Interviewer: The target is an XRE family transcriptional regulator from Bacteroidota: MNGKKKSKEPKTLLEDQQEIIQKIGDRIKELRISQGHTSSEKFAFENEIDRAQYGRYERGTDMRISTLVRVLRALNIDIETFFSEGFKDKK

The starting nanobody, numbered sequentially along its chain, is: QVQLVETGGGLVQAGGSLRLSCAASGSNISNYYMGWFRQAPGKEREFVATIASKGARTYYADSVKGRFTISRDNGKNMVYLQMHSLKPEDTAIYYCAAFDLSYDEDDDVEYYWGQGTQVTVSS

This is the structural model for those sequences.
């Protein structure tokens, strides 16, 4: 029996980074919706965030730290609170 | 589908307390995020508090942090807003809202709204 297993390069830290980026996007969407901002396009426009890019941030696209800070200010949450739940390593 | 009815509003002196209740029917709220919003005369509706469908995650507007507490009882299909240290600025119609975040491909989410309950805080 010699079925060849799928072969690919060892996974790098990028997969772990993408998991965190996805969690950030999910939390941003949760906060926007929780605060009554039903339209992502309108929210982005009102806060001077690129409308096309903002939707991608919520879906898990990487962003500059400066962009994240702008988004968090628009959501009236400080960065310490934003990361206080759901981002801790399991022990 | 889900229908929401708020109760517990009324007239209260500044510094007083009220507890608002939101009774849900037509659907079980255990899968919904639940929230309280308010609208003062001549102003746009504003966010007050939201509580996640699962877990204990809550969000509050800065103007009410430390004074208001949102809670839910999924077994009774109820959501509550406990209000303390009320100020005249809290005078508004308070609305219960429900929304579902399970649709990953939809960037926009529809809210289900109650009819509102009036809270009036006199000085």
């Amino acid at each position: 029996m010699n079925g060849k297993k799928k072969s690919k390069e060892p996974k790098t830290l990028l997969e772990d980074q993408q998991e965190i980026i996805q969690k950030i996007g999910d939390r941003i969407k949760e906060l926007r919706i929780s605060q009554g901002h039903t339209s992502s396009e309108k929210f982005a426009f009102e806060n001077e965030i690129d409308r096309a890019q903002y939707g991608r941030y919520e879906r898990g696209t990487d962003m500059r730290i400066s962009t994240l800070v702008r988004v968090l200010r628009a959501l009236n949450i400080d960065i310490e609170t934003f990361f206080s739940e759901g981002f801790k390593d399991k022990k | 589908q889900v229908q929401l009815v708020e109760t517990g509003g009324g007239l209260v002196q500044a510094g007083g307390s009220l507890r608002l209740s939101c009774a849900a029917s037509g659907s079980n709220i255990s899968n919904y995020y639940m929230g309280w919003f308010r609208q003062a005369p001549g102003k746009e509706r504003e966010f007050v508090a939201t509580i996640a469908s699962k877990g204990a995650r809550t969000y509050y507007a800065d103007s009410v942090k430390g004074r208001f507490t949102i809670s839910r009882d999924n077994g009774k299909n109820m959501v509550y807003l406990q209000m303390h240290s009320l100020k005249p600025e809290d005078t508004a119609i308070y609305y219960c809202a429900a929304f579902d975040l399970s649709y990953d491909e939809d960037d926009d989410v529809e809210y289900y709204w109650g009819q509102g309950t009036q809270v009036t805080v006199s000085s």

Designer: All structures and binding outcomes here are computed rather than measured.

Interviewer: Does the nanobody change Y33G cost us any binding?

Designer: Yes, predicted binding drops. Tyr33 in CDR1 rests against the target's Glu30 and hydrogen-bonds to it. Glycine has no side chain for either job, and the mutant cannot be placed reliably.

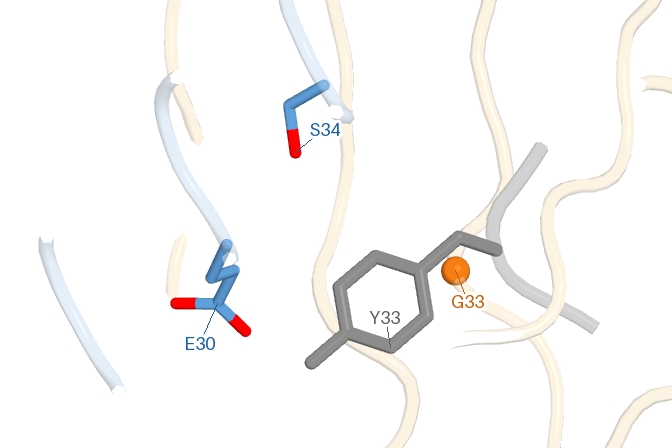
Y33G is shown near target Glu30 and Ser34, with the old side chain gray, the new residue orange and the target's residues blue. Dashes in these pictures mark polar contacts in a single prediction; the description keeps to bonds found in a majority of the models.

Interviewer: With A52G and F99P, is the binder stronger or weaker?

Designer: Much weaker, as modelled, with no dependable pose. Ala52 in CDR2 only grazes target Glu30, while Phe99 in CDR3 covers target Ile33 and Ser34. Losing that ring may matter more, but neither change is isolated.

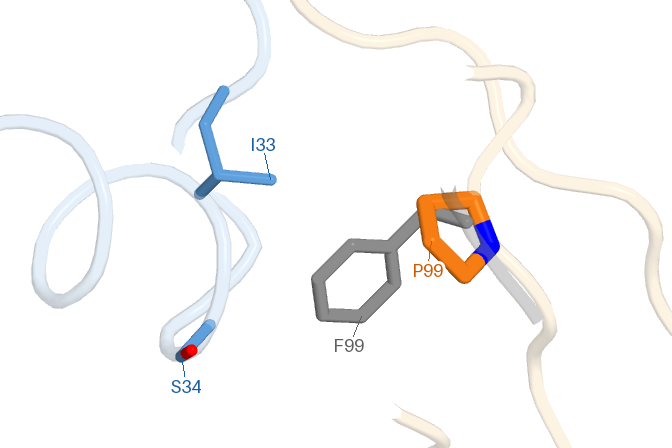
F99P is overlaid on the earlier pose, beside target Ile33 and Ser34.

Interviewer: Would you expect Y59K with L101R to loosen the hold?

Designer: Yes, I expect it to loosen greatly. Tyr59 in CDR2 touches target Glu30, Leu31 and Ser34, and Leu101 in CDR3 meets target Glu30 and Ile33. Positive charges might seem suited to that glutamate, yet no convincing complex emerges, perhaps because nonpolar packing suffers.

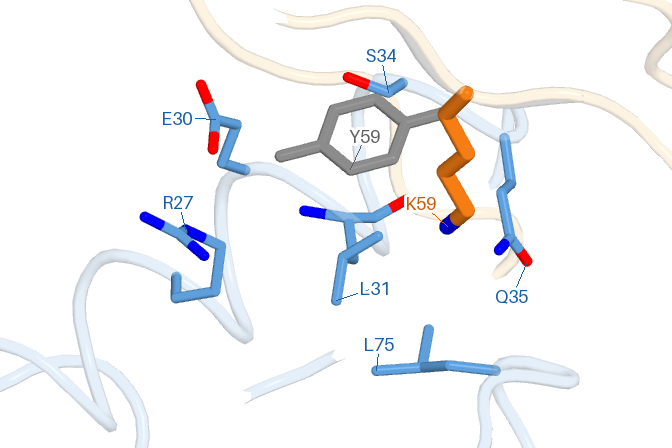
Y59K is overlaid on the earlier pose, near target Glu30, Leu31 and Ser34.

Interviewer: Do T50I and Y111D favour binding or disfavour it?

Designer: They disfavour it in the prediction, leaving the pose uncertain. The binder's Thr50 and Tyr111 hydrogen-bond to the target backbone at Ser34 and Ile33, respectively. Neither replacement has a hydroxyl to donate those bonds.

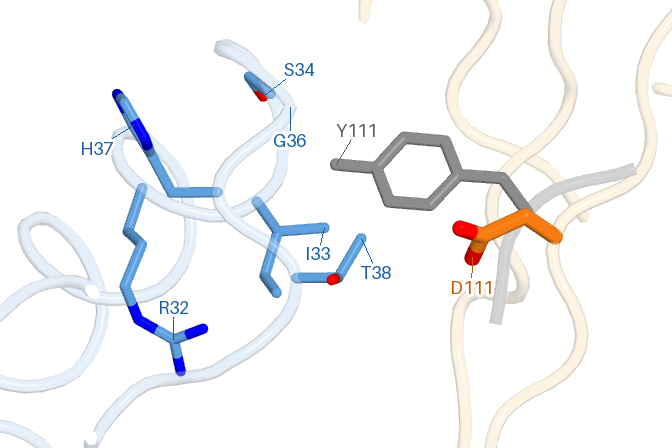
Y111D is overlaid on the earlier pose, near target Ile33, Gly36 and Thr38.

Interviewer: What is your verdict on D106E with Y111D: help, hindrance or neither?

Designer: A large predicted hindrance, without a reliable pose. The binder's Asp106 bonds to target Lys29 through its backbone, which glutamate could also do. Aspartate at 111 swaps a ring lying on target Ile33, Gly36 and Thr38 for a charge that is probably costly to bury.

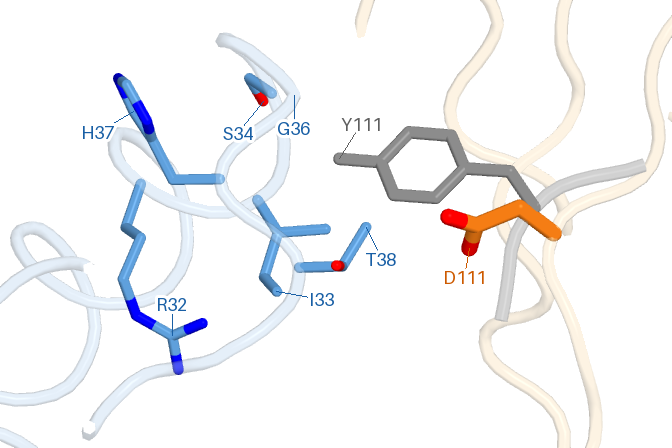
Y111D is laid onto the earlier pose, alongside target Arg32 through Thr38.

Interviewer: Is there a cost to R57Y with Y111F?

Designer: Yes, a heavy computed loss, and the placement becomes unclear. Arg57 in CDR2 forms a salt bridge with target Glu30, despite lying near the target's positive Arg27. Tyrosine cannot supply that bridge, and phenylalanine at 111 lacks the hydrogen-bonding hydroxyl.

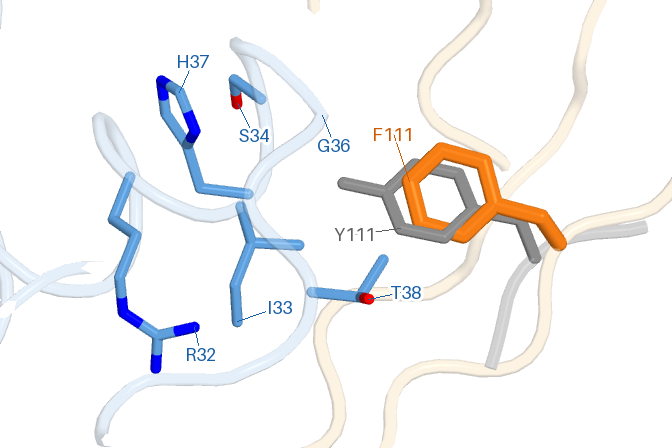
Y111F is shown with target Ile33, Gly36 and Thr38.

Interviewer: Would F99I and D104Q make a stronger or weaker binder?

Designer: Far weaker, by prediction. In CDR3, Asp104 only brushes target Lys29, whereas Phe99 lies against target Ile33 and Ser34. Branched isoleucine may substitute poorly for a flat ring, though there is no trustworthy pose to check.

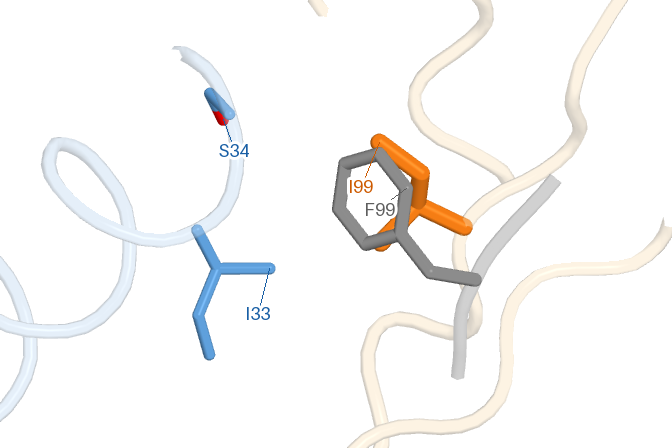
F99I appears beside target Ile33 and Ser34.

Interviewer: Should Y59F with L101I loosen the grip?

Designer: No, the modelled grip is about the same. The binder's Phe59 loses the hydrogen bond to target Glu30 but keeps its packing, and Ile101 adds contact with target Lys29. That hydroxyl seems dispensable in this pairing. The starting sequence remains the working design.

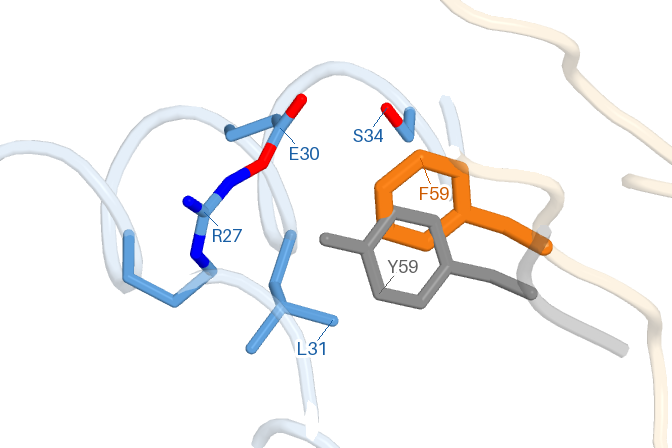
Y59F is shown with target Glu30, Leu31 and Ser34.

Interviewer: Is binding favoured or disfavoured by S102D with Y111F?

Designer: Favoured, the prediction says, and both join the working design. Binder Ser102 has no steady contact, but Asp102 bonds through its backbone to target Lys29. Phe111 loses its hydrogen bond yet keeps its packing. Nearby, binder Asp108 and Val109 gain hydrogen bonds to target Ser40 and Thr38, respectively.

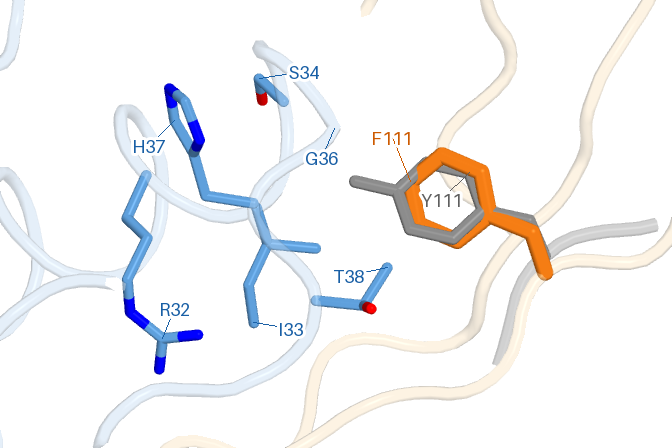
Y111F appears alongside target Arg32 through Thr38.

Interviewer: Do we lose anything with L101I and D107E?

Designer: No, predicted binding improves, and both are kept. Ile101 preserves leucine's contacts with target Lys29, Glu30 and Ile33. Position 107 gives up its bonds to target Arg32 and Arg59 but escapes the like charge of target Glu58, while binder Asp106 takes over the Arg59 salt bridge. That rearrangement may explain the gain.

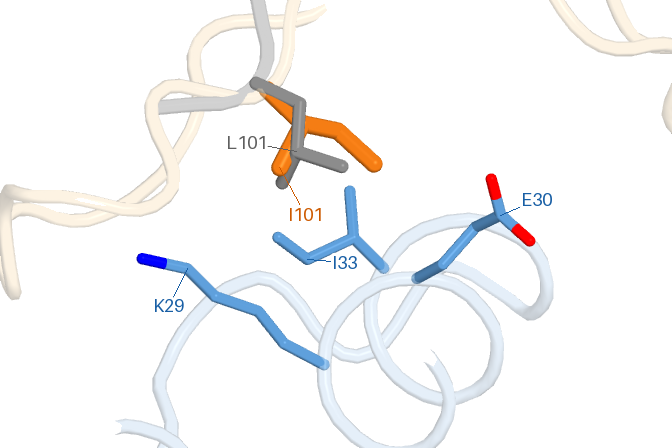
L101I is shown with target Lys29, Glu30 and Ile33.

Interviewer: Would you call the V109T mutant stronger or weaker?

Designer: Much weaker, as computed. Threonine keeps valine's contact with target Ile33 and its backbone bond to target Thr38, but brings a hydroxyl to a nonpolar contact, a plausible penalty. Elsewhere, CDR3 loses contacts with target Asp26 and Lys29, though it gains a salt bridge to Arg59.

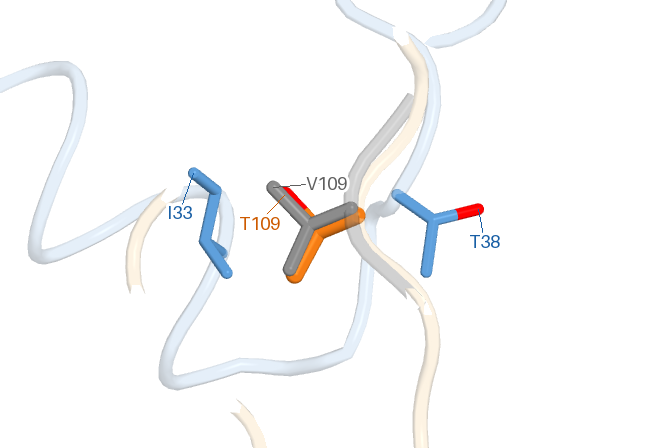
V109T appears beside target Ile33 and Thr38.

Interviewer: Would E105S loosen the hold?

Designer: No, it is predicted to tighten it, and it enters the working design. Ser105 keeps the backbone bond to target Lys29, and binder Tyr59 regains contact with target Ser34. The contacts offer little explanation; removing a charge from this very acidic loop might ease internal repulsion.

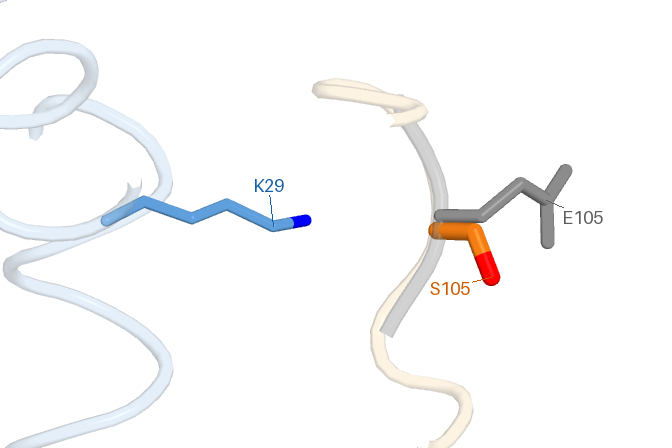
E105S is shown with target Lys29.

Interviewer: Do Y59V and S105N work for binding or against it?

Designer: Strongly against it, as modelled. Binder Asn105 retains the backbone bond, but Val59 reaches only target Leu31, giving up tyrosine's contacts with Glu30 and Ser34. Valine is probably too short, although either change could contribute.

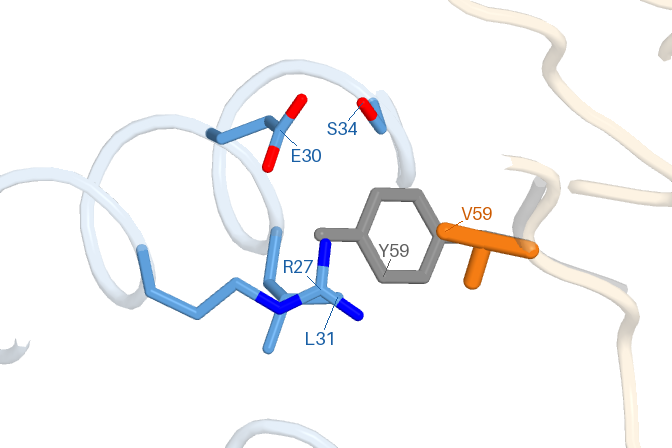
Y59V appears near target Glu30, Leu31 and Ser34.

Interviewer: Are D108T and F111L a help, a hindrance or neither?

Designer: A major hindrance to predicted binding. Binder Thr108 still touches target Ser39 but loses aspartate's hydrogen bond to it. Leu111 keeps only target Thr38, losing Ile33 and Gly36, which suggests that being hydrophobic is insufficient without the ring's reach.

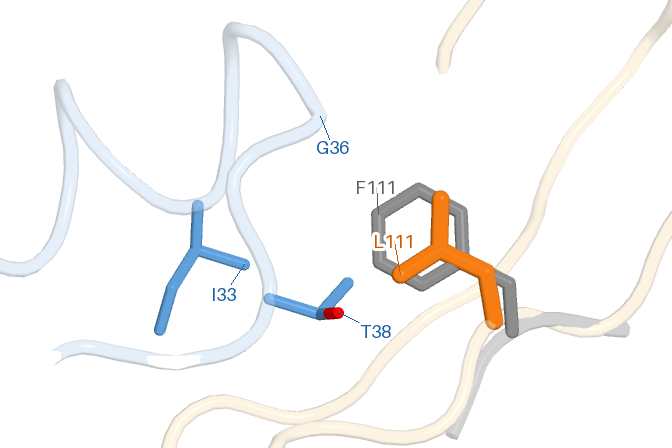
F111L is shown with target Ile33, Gly36 and Thr38.

Interviewer: Does A56T cost any binding?

Designer: No, computed binding holds about level, and the working design keeps alanine. Ala56 in CDR2 has no stable partner and threonine merely skims target Glu85, so the position looks peripheral.

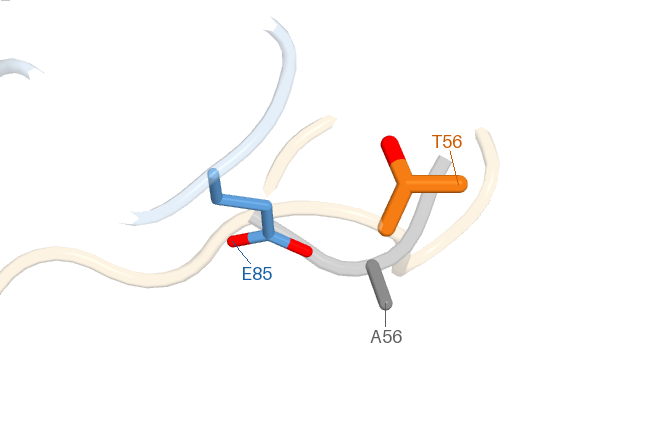
A56T appears near target Glu85.

Interviewer: Is the binder stronger or weaker with I101Y and D106E?

Designer: Far weaker, I expect. Binder Tyr101 meets the same target residues as isoleucine, but Glu106 loses the salt bridge to target Arg59, and binder Asp102 and Tyr103 lose contacts with target Lys29. The larger side chains may push the loop out of position.

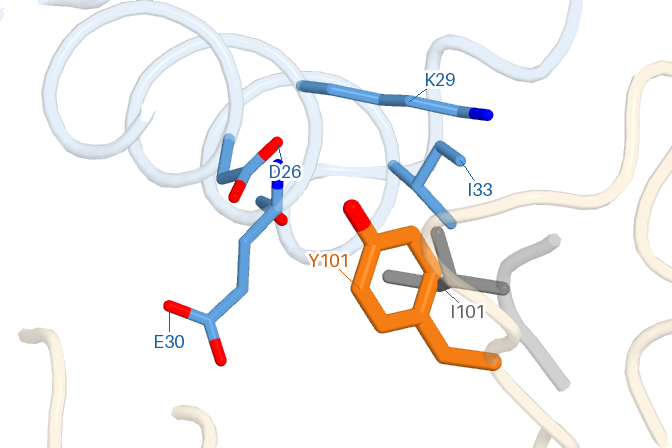
I101Y is shown with target Lys29, Glu30 and Ile33.

Interviewer: Would you expect A56G with Y103F to slacken the grip?

Designer: No, the predicted grip is comparable, and neither is adopted. Binder position 56 still has no steady contact. Phe103 loses tyrosine's hydrogen bond to target Glu30 and its contact with Lys29, but lies against Asp26 and Glu30. A new bond from binder Tyr59 to target Arg27 may compensate.

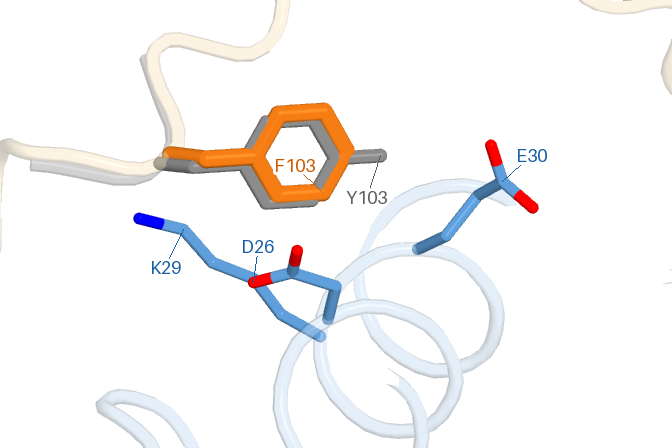
Y103F appears beside target Asp26, Lys29 and Glu30.

Interviewer: Does D102N with F111A favour binding or disfavour it?

Designer: It sharply disfavours modelled binding, and no credible pose remains. Asparagine could in principle keep binder Asp102's backbone bond to target Lys29, but alanine's methyl is unlikely to span target Ile33, Gly36 and Thr38 as phenylalanine does.

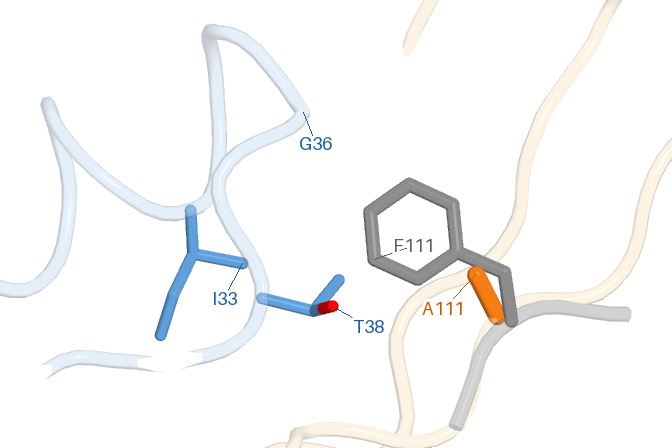
F111A is shown with target Ile33, Gly36 and Thr38.

Interviewer: How do you judge F99L with F111S: help, hindrance or neither?

Designer: A severe hindrance, by prediction, with the placement unresolved. Both binder rings lie against target Ile33. Replacing them with smaller leucine and polar serine probably strips away much of its nonpolar cover.

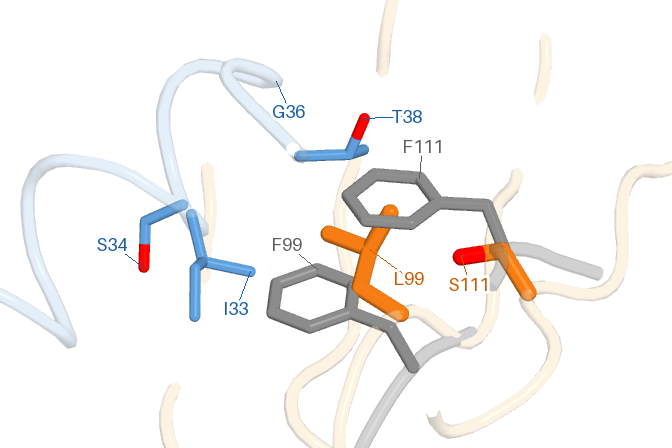
F99L and F111S are overlaid on the earlier pose, near target Ile33, Ser34, Gly36 and Thr38.

Interviewer: Which design comes out best overall?

Designer: The one carrying L101I, S102D, E105S, D107E and Y111F, all in CDR3. Its predicted binding is far better than the starting design's, with moderate confidence in the interface. Its sequence is: QVQLVETGGGLVQAGGSLRLSCAASGSNISNYYMGWFRQAPGKEREFVATIASKGARTYYADSVKGRFTISRDNGKNMVYLQMHSLKPEDTAIYYCAAFDIDYDSDEDVEFYWGQGTQVTVSS

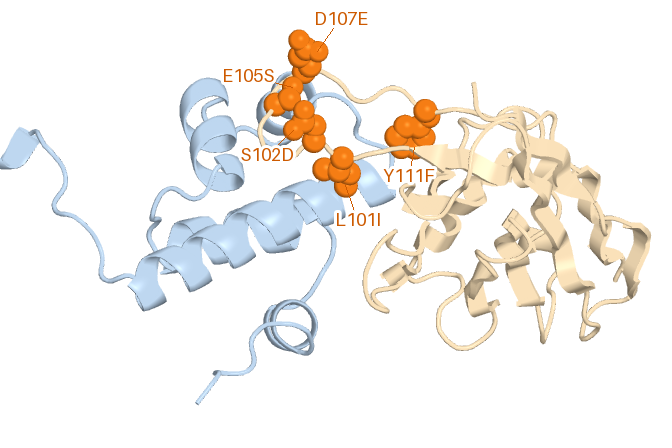
The final complex shows the target in pale blue and the binder in pale orange, with side chains that differ from the start as orange spheres.

Interviewer: What does this target want from a binder?

Designer: The predictions favour nonpolar cover from target Ile33 to Thr38: rings at binder positions 99 and 111, isoleucine at 101 and valine at 109, alongside framework Phe37 and Phe47. Around target Glu30, they favour keeping the binder's Tyr33, positive Arg57 and rings at 59 and 103. The hydroxyls at 59, 103 and 111 appear optional in some combinations.

They also favour a CDR3 that offers backbone bonds to target Lys29 from Asp102 and a small, neutral Ser105, with Asp106 pairing with target Arg59. They argue against shrinking the central rings or putting polar or charged groups into the nonpolar contacts, though most of that evidence comes from paired changes whose separate effects remain uncertain.